The starting design is a 113-residue nanobody directed at an AcrR-family DNA-binding transcriptional regulator from Actinomycetes. All structures and binding effects described here are computed predictions, not experimental results.

Target sequence, possibly a single domain: MALNGRKAQAARNDEIIVAAAREVFIADPSAPIAAVADHAGVGISALYRRYPSKDDLLRKLCFDGLMTHIETLEAALADDGDAWTVFETFMRRVVEKDTHSITIALAGKFTPSEELYDAAARAGRLGTELMDRTRKAGAIRADFSDADLGAVFEQLAAIHIGDEERTSALRQRYLTLVLDGLRTATTPLPGTPPTLEERAQRWAVP

Starting nanobody, numbered sequentially along the chain: EVQLVESGGGVVQPGGSLRLSCVASRINISYLPMAWYRQTPGNQRDWLATIQPKGSTDYADSVKGRFTVSRDNAKNTVYLQMNSLRPEDTALYYCRDPISDYWGQGTLVTVSS

Folding the sequences together gives this model.
């Protein structure tokens, strides 16, 4: 099905706005929405027609990141292959796609919508299912939990060295150390994983 | 295990009022957003209202001005005050912790003459 010229132009403009917003807000979550219009090369009135508030744009960015993460989880859960290989592939794809940089940068900076809460809940359930399957297969250490998984992605997302290609390569380099520690380590993890309350505080809105 | 228990449902005439309660146990809701939903037979659950930890609220257009969500963190409880009830408000009402995706069992509200 082909879009007409006006719909096709609107779709391309939205992609440009979203990409610019992602770059701007990962670099500076407090940036004004005008910085997005400047970076995207679009008029500020066109931006406001698509996204009437900064919160609307932030919700879109986080939702897109969550949907990508969900797709990656679904692909892993549909894969009947070797449990370690499935898990490793999942981990590498999440880091490659960088599904976490935008949500980490924006946590607590806007009021989540119902839709965003639903996406986060779905991602959590799928993540628990994948982790349960992987542990039951004996493919990863028993003391690593689904609550710990987010922290692994967060620390890799914090890496920003060189251009995008170089940053991606370094994230994969350090993910390899993490994966080795998940597969073969015998030293017990100290303490307990993050609680639900601790994780929720990050998203608390005044 | 975490439990959310709704109460306060019942039968009321159009134009009437009800106050629903949701008591949480084994989770401290002081730092959590809490939400109310409702479900009619054969339909998905509809979001109604959310209250943030510090008290800010948001409402679906269908209930704005008629329903008020509030919280009492000392009692680990969230409330839904429903005024000017209409027959279309007849539904099973649920509270939810949207962060951890816990749901209550629901409390039935019937609005009929």

The nanobody sits across two stretches of the target. On the first, a helix, binder P33, P98 and I99 gather around target Y117, and framework Y37 and W47 lie against E114. Binder R96 and D101 form salt bridges with target D118 and R125. On the second, near the target's C-terminus, binder N28 hydrogen-bonds through its backbone to E197, Y31 rests on Q201, and K54 and S56 meet P206.

## Candidate 1

S56I+I99E ranks lower than the starting design, the first baseline. The model cannot place this variant reliably. Isoleucine lacks the hydroxyl that CDR2 S56 offers the backbone of target P206, while glutamate puts a charge where CDR3 I99 lay against target Y117. Either could be costly.

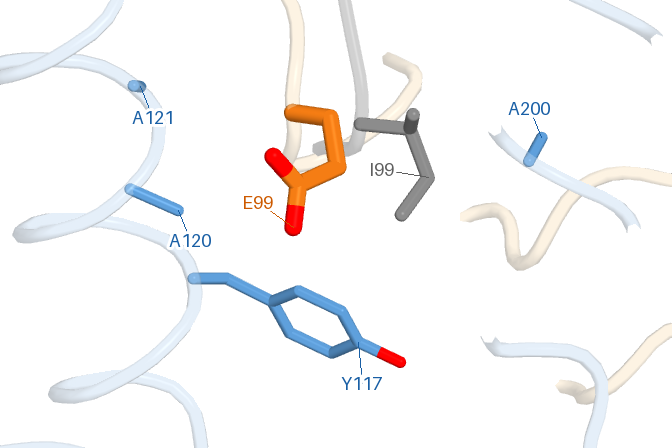
I99E overlaid on the earlier pose near target Y117, A120, A121 and A200, with the old side chain gray, the new one orange and target residues blue. Each close-up shows one of several predicted models, with close polar atoms joined by dashes; a bond that most other predictions lack is treated as absent in the text.

## Candidate 2

Y31F+R96K is predicted to be damaging, and its binding position is uncertain. In the baseline, CDR1 Y31 leans on target Q201 and CDR3 R96 pairs with target D118. Phenylalanine keeps the ring and lysine keeps the charge, but both lose hydrogen-bonding capacity. Their effects cannot be separated.

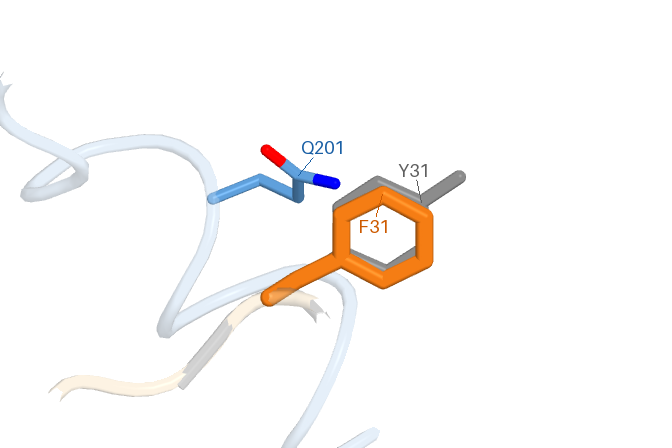
Y31F superposed on the earlier pose beside target Q201.

## Candidate 3

I27V is predicted to be tolerated, ranking about level with the baseline. CDR1 I27 only grazes target E197, and the shorter valine makes no lasting contact, so this side chain probably contributes little. The baseline keeps isoleucine.

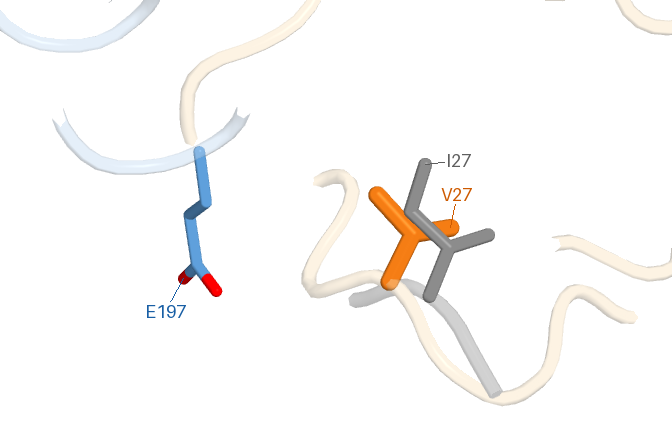
I27V with target E197.

## Candidate 4

L32R+R96K scores below the baseline. No dependable pose emerges. CDR1 L32 just reaches target A200, a small nonpolar residue that may suit arginine poorly. Lysine at binder 96 could also disturb the salt bridge to target D118, so neither mutation can be singled out.

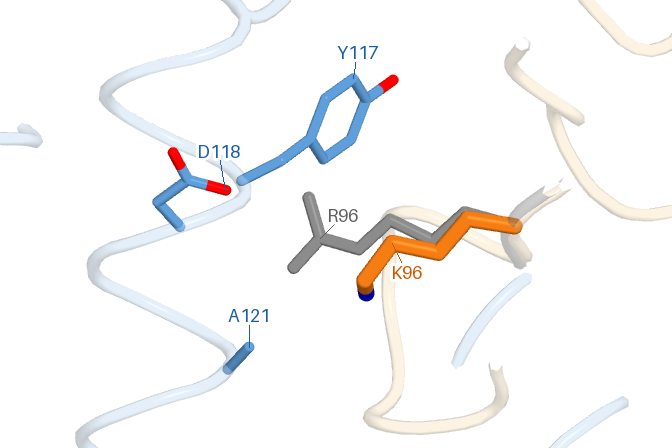
R96K laid onto the earlier pose near target Y117, D118 and A121.

## Candidate 5

S56E is expected to be a weaker binder, and the model no longer settles on a pose. Binder S56 hydrogen-bonds to the backbone of P206, the last residue of the target sequence. Glutamate is longer and cannot donate a hydrogen bond, so it plausibly fits badly beside backbone oxygens.

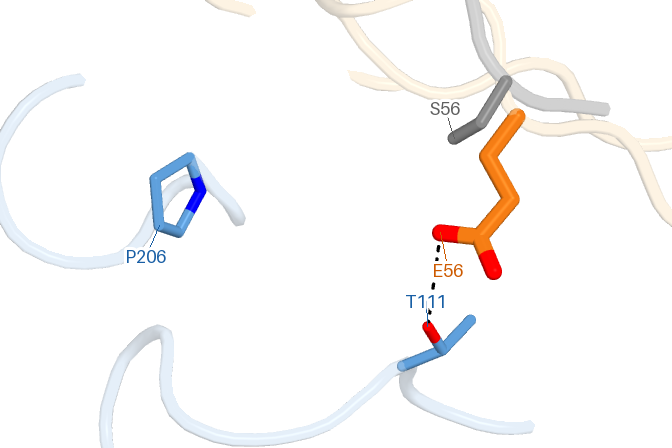
S56E with target T111 and P206.

## Candidate 6

P98K+S100R ranks lower, with no trustworthy placement on the target. In CDR3, P98 sits against target Y117 and S100 brushes target L196. Two long, positive side chains may be hard to accommodate beside these largely hydrophobic partners, despite the acidic residues nearby.

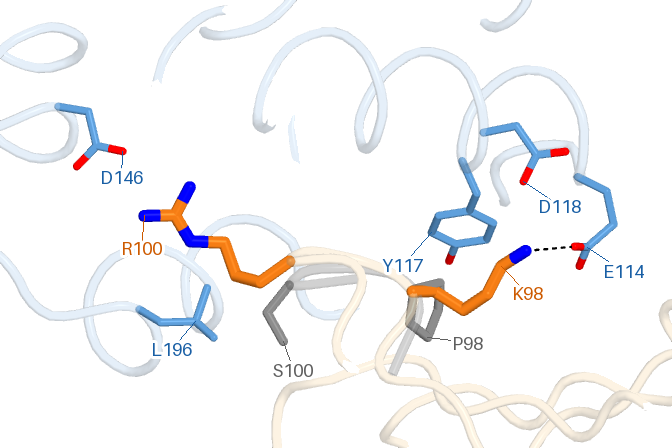
P98K+S100R with target E114, Y117, D118, D146 and L196.

## Candidate 7

L32F is predicted to be advantageous and becomes the baseline. Where leucine scarcely reached target A200, the phenylalanine ring lies across L196, E197 and A200. Neighboring binder Y31 also gains contact with target E197. This is a single mutation, and the likely explanation is that the broader ring covers helix surface that leucine left open.

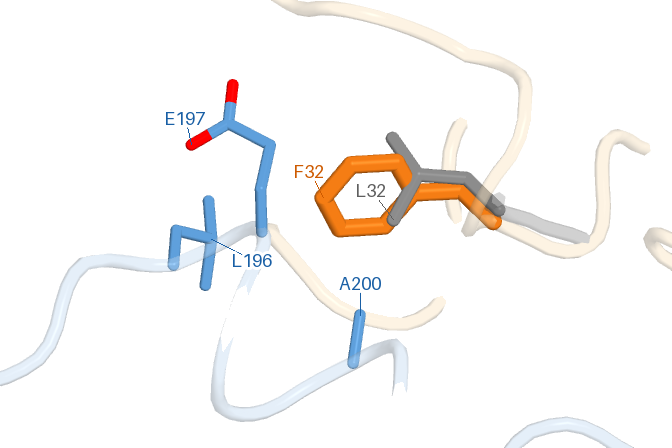
L32F with target L196, E197 and A200.

## Candidate 8

N28D+Y31D scores far below the baseline, and its pose is unresolved. Binder N28 lightly touches target E197 in the baseline, while Y31 rests on E197 and Q201. The mutations remove that ring and bring two negative charges toward a glutamate, so lost packing and repulsion could both contribute.

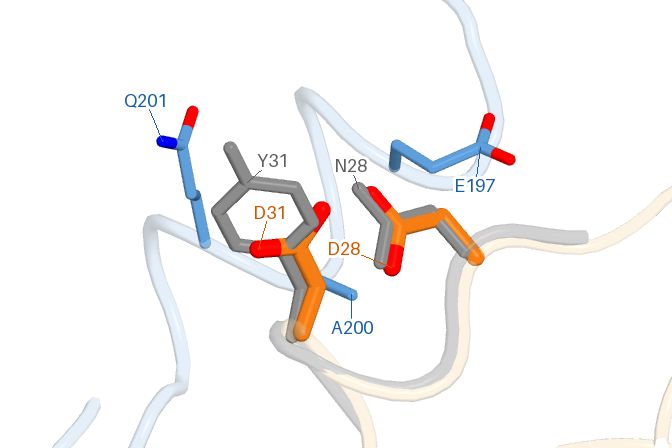
N28D+Y31D overlaid on the earlier pose near target E197, A200 and Q201.

## Candidate 9

P98S+S100A is expected to be a stronger binder, and both mutations are carried forward. Binder S98 keeps proline's contact with target Y117 and adds a hydrogen bond to E114. Binder A100, like the serine before it, only skims target L196.

Elsewhere, binder Q52 gains contact with target T111 and I99 with A200, while S56 loses its bond to P206. The new bond to E114 is a plausible source of the gain, although neither mutation is tested alone.

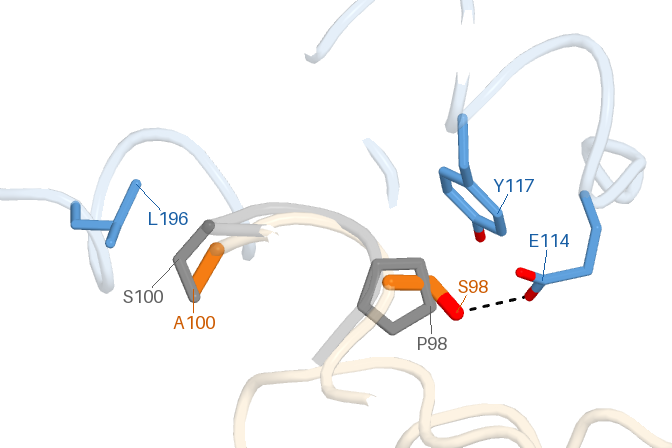
P98S+S100A with target E114, Y117 and L196.

## Candidate 10

P33V is predicted to be severely damaging. Valine still lies against target Y117, as the CDR1 proline does, and the only contact lost is between binder Q52 and target T111. That hardly explains so large a drop. Proline may hold the loop in a useful shape.

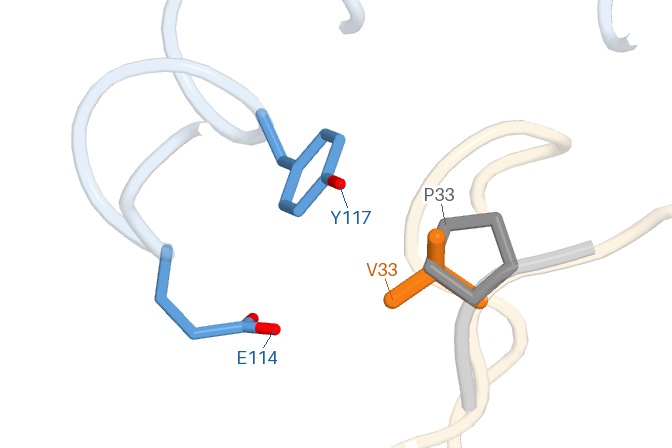
P33V with target E114 and Y117.

## Candidate 11

T50N+I99W ranks higher and takes over as the baseline. In CDR2, N50 preserves threonine's hydrogen bond to target E114. In CDR3, I99 touched target Y117 and A200, whereas W99 lies against R199, A200 and W203. Binder K54 also picks up target V205.

The large indole ring seems well matched to this part of the C-terminal helix, though the asparagine may share the credit.

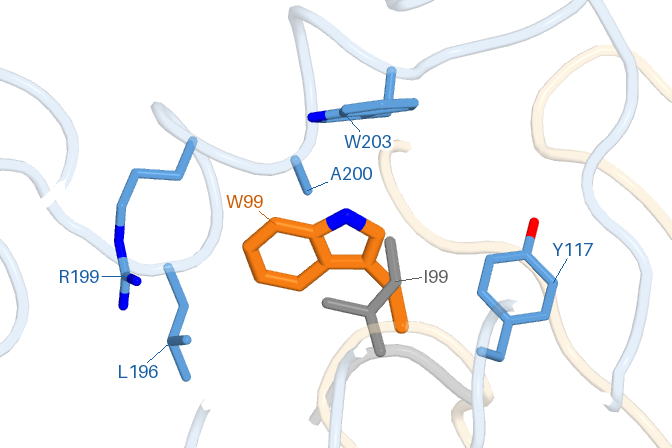
I99W with target Y117, L196, R199, A200 and W203.

## Candidate 12

Q52L+K54T is expected to be a much weaker binder. Baseline Q52 contacts target T111 and V205 and hydrogen-bonds to Y117, but leucine only packs against Y117. Shortening binder K54 to threonine keeps target V205 and gives up P206. Between them, binder P53 loses target A204. Together these losses probably loosen CDR2's hold on the target's tail.

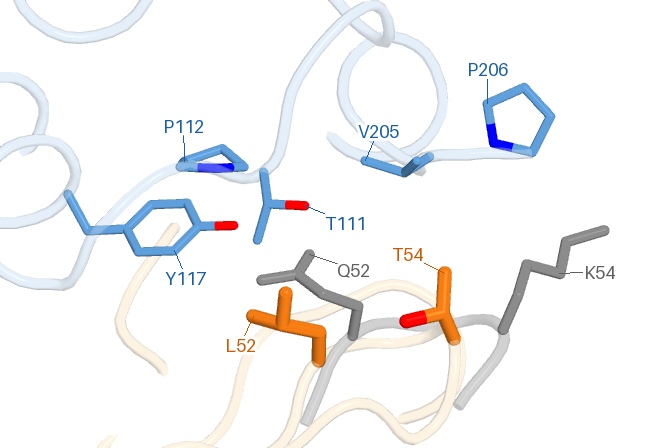
Q52L+K54T with target T111, P112, Y117, V205 and P206.

## Candidate 13

F32L+S98P ranks far lower, and the model finds no convincing pose. Restoring these two starting residues removes the ring covering target L196, E197 and A200 and the hydroxyl bonded to target E114. The result agrees with the earlier gains and suggests that binder N50 and W99 cannot make up for both losses.

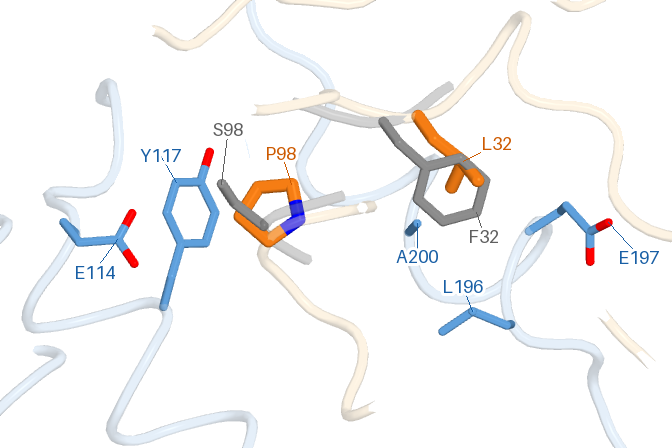
F32L+S98P with target E114, Y117, L196, E197 and A200.

## Candidate 14

K54L+D101F scores far below the baseline, with the nanobody's position left in doubt. Binder K54 lies along target V205 and P206, while CDR3 D101 touches A121 and pairs with R125. Phenylalanine cannot form that salt bridge, and leucine lacks lysine's reach. Either change may matter.

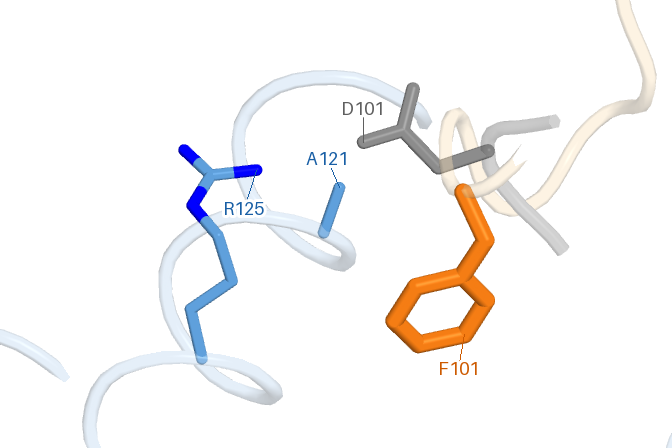
D101F superposed on the earlier pose beside target A121 and R125.

## Candidate 15

R96K+S98N is predicted to be damaging. Baseline R96 bridges both target E114 and D118, whereas lysine holds only D118. Binder N98 retains serine's bond to E114 and its contact with Y117, but binder Q52 loses target T111 and K54 loses V205.

Arginine's broad charged group probably serves the two acids better. Every candidate with R96K ranks lower, though each also carries another mutation.

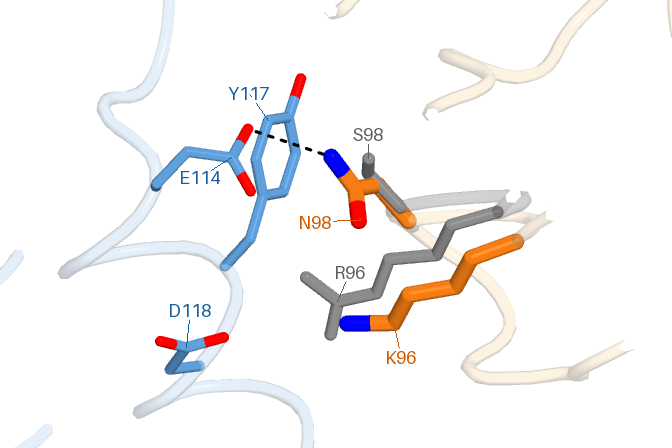
R96K+S98N with target E114, Y117 and D118.

## Candidate 16

F32R+S98V is expected to be a far weaker binder, and no reliable complex is obtained. Arginine replaces the flat ring over target L196, E197 and A200, and valine cannot supply serine's hydrogen bond to target E114. Any attraction between arginine and E197 appears insufficient to offset these changes.

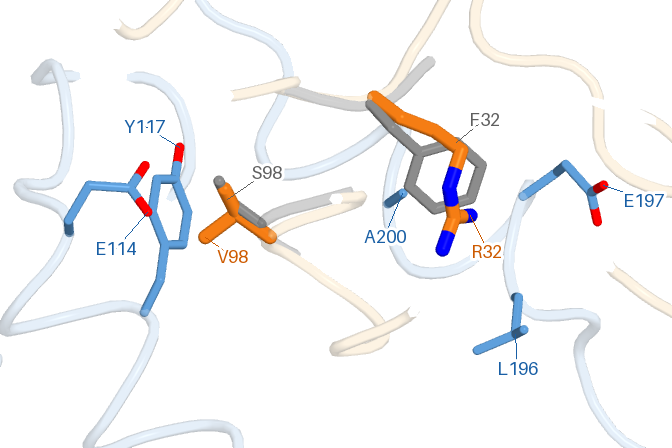
F32R+S98V laid onto the earlier pose near target E114, Y117, L196, E197 and A200.

## The resulting design

Candidate 11 is the best overall, carrying L32F+T50N+P98S+I99W+S100A. It ranks far higher than the start, and its predicted interface is moderately confident.

Final sequence: EVQLVESGGGVVQPGGSLRLSCVASRINISYFPMAWYRQTPGNQRDWLANIQPKGSTDYADSVKGRFTVSRDNAKNTVYLQMNSLRPEDTALYYCRDSWADYWGQGTLVTVSS

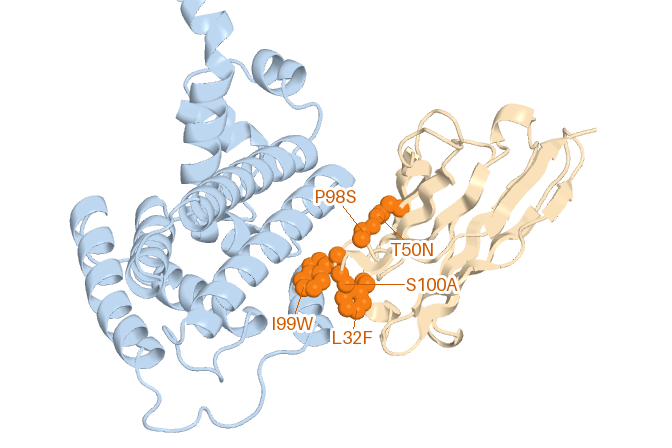
The final complex, with the target pale blue, the binder pale orange and side chains that differ from the start as orange spheres.

## What the predictions favor

On the target's C-terminal helix, the predictions favor aromatic side chains: binder Y31 on E197 and Q201, F32 over L196, E197 and A200, and W99 against R199, A200 and W203. Of these, only F32 is shown to help in isolation.

The other helix calls for polar partners. Binder Y37, N50 and S98 hydrogen-bond to target E114, R96 spans E114 and D118, and D101 pairs with R125. Beside target Y117, binder position 33 prefers proline to valine.

At the target's tail, the favored CDR2 keeps a polar Q52 that also bonds to Y117, a long K54 along V205 and P206, and a small S56, whose bond to P206 is present again in the final model.

The predictions argue against glutamate at binder 56 and, from paired mutations only, against acids at 28, 31 or 99, arginine at 32, lysine at 96, long positive residues at 98 and 100, and nonpolar replacements for Q52, S98 or D101.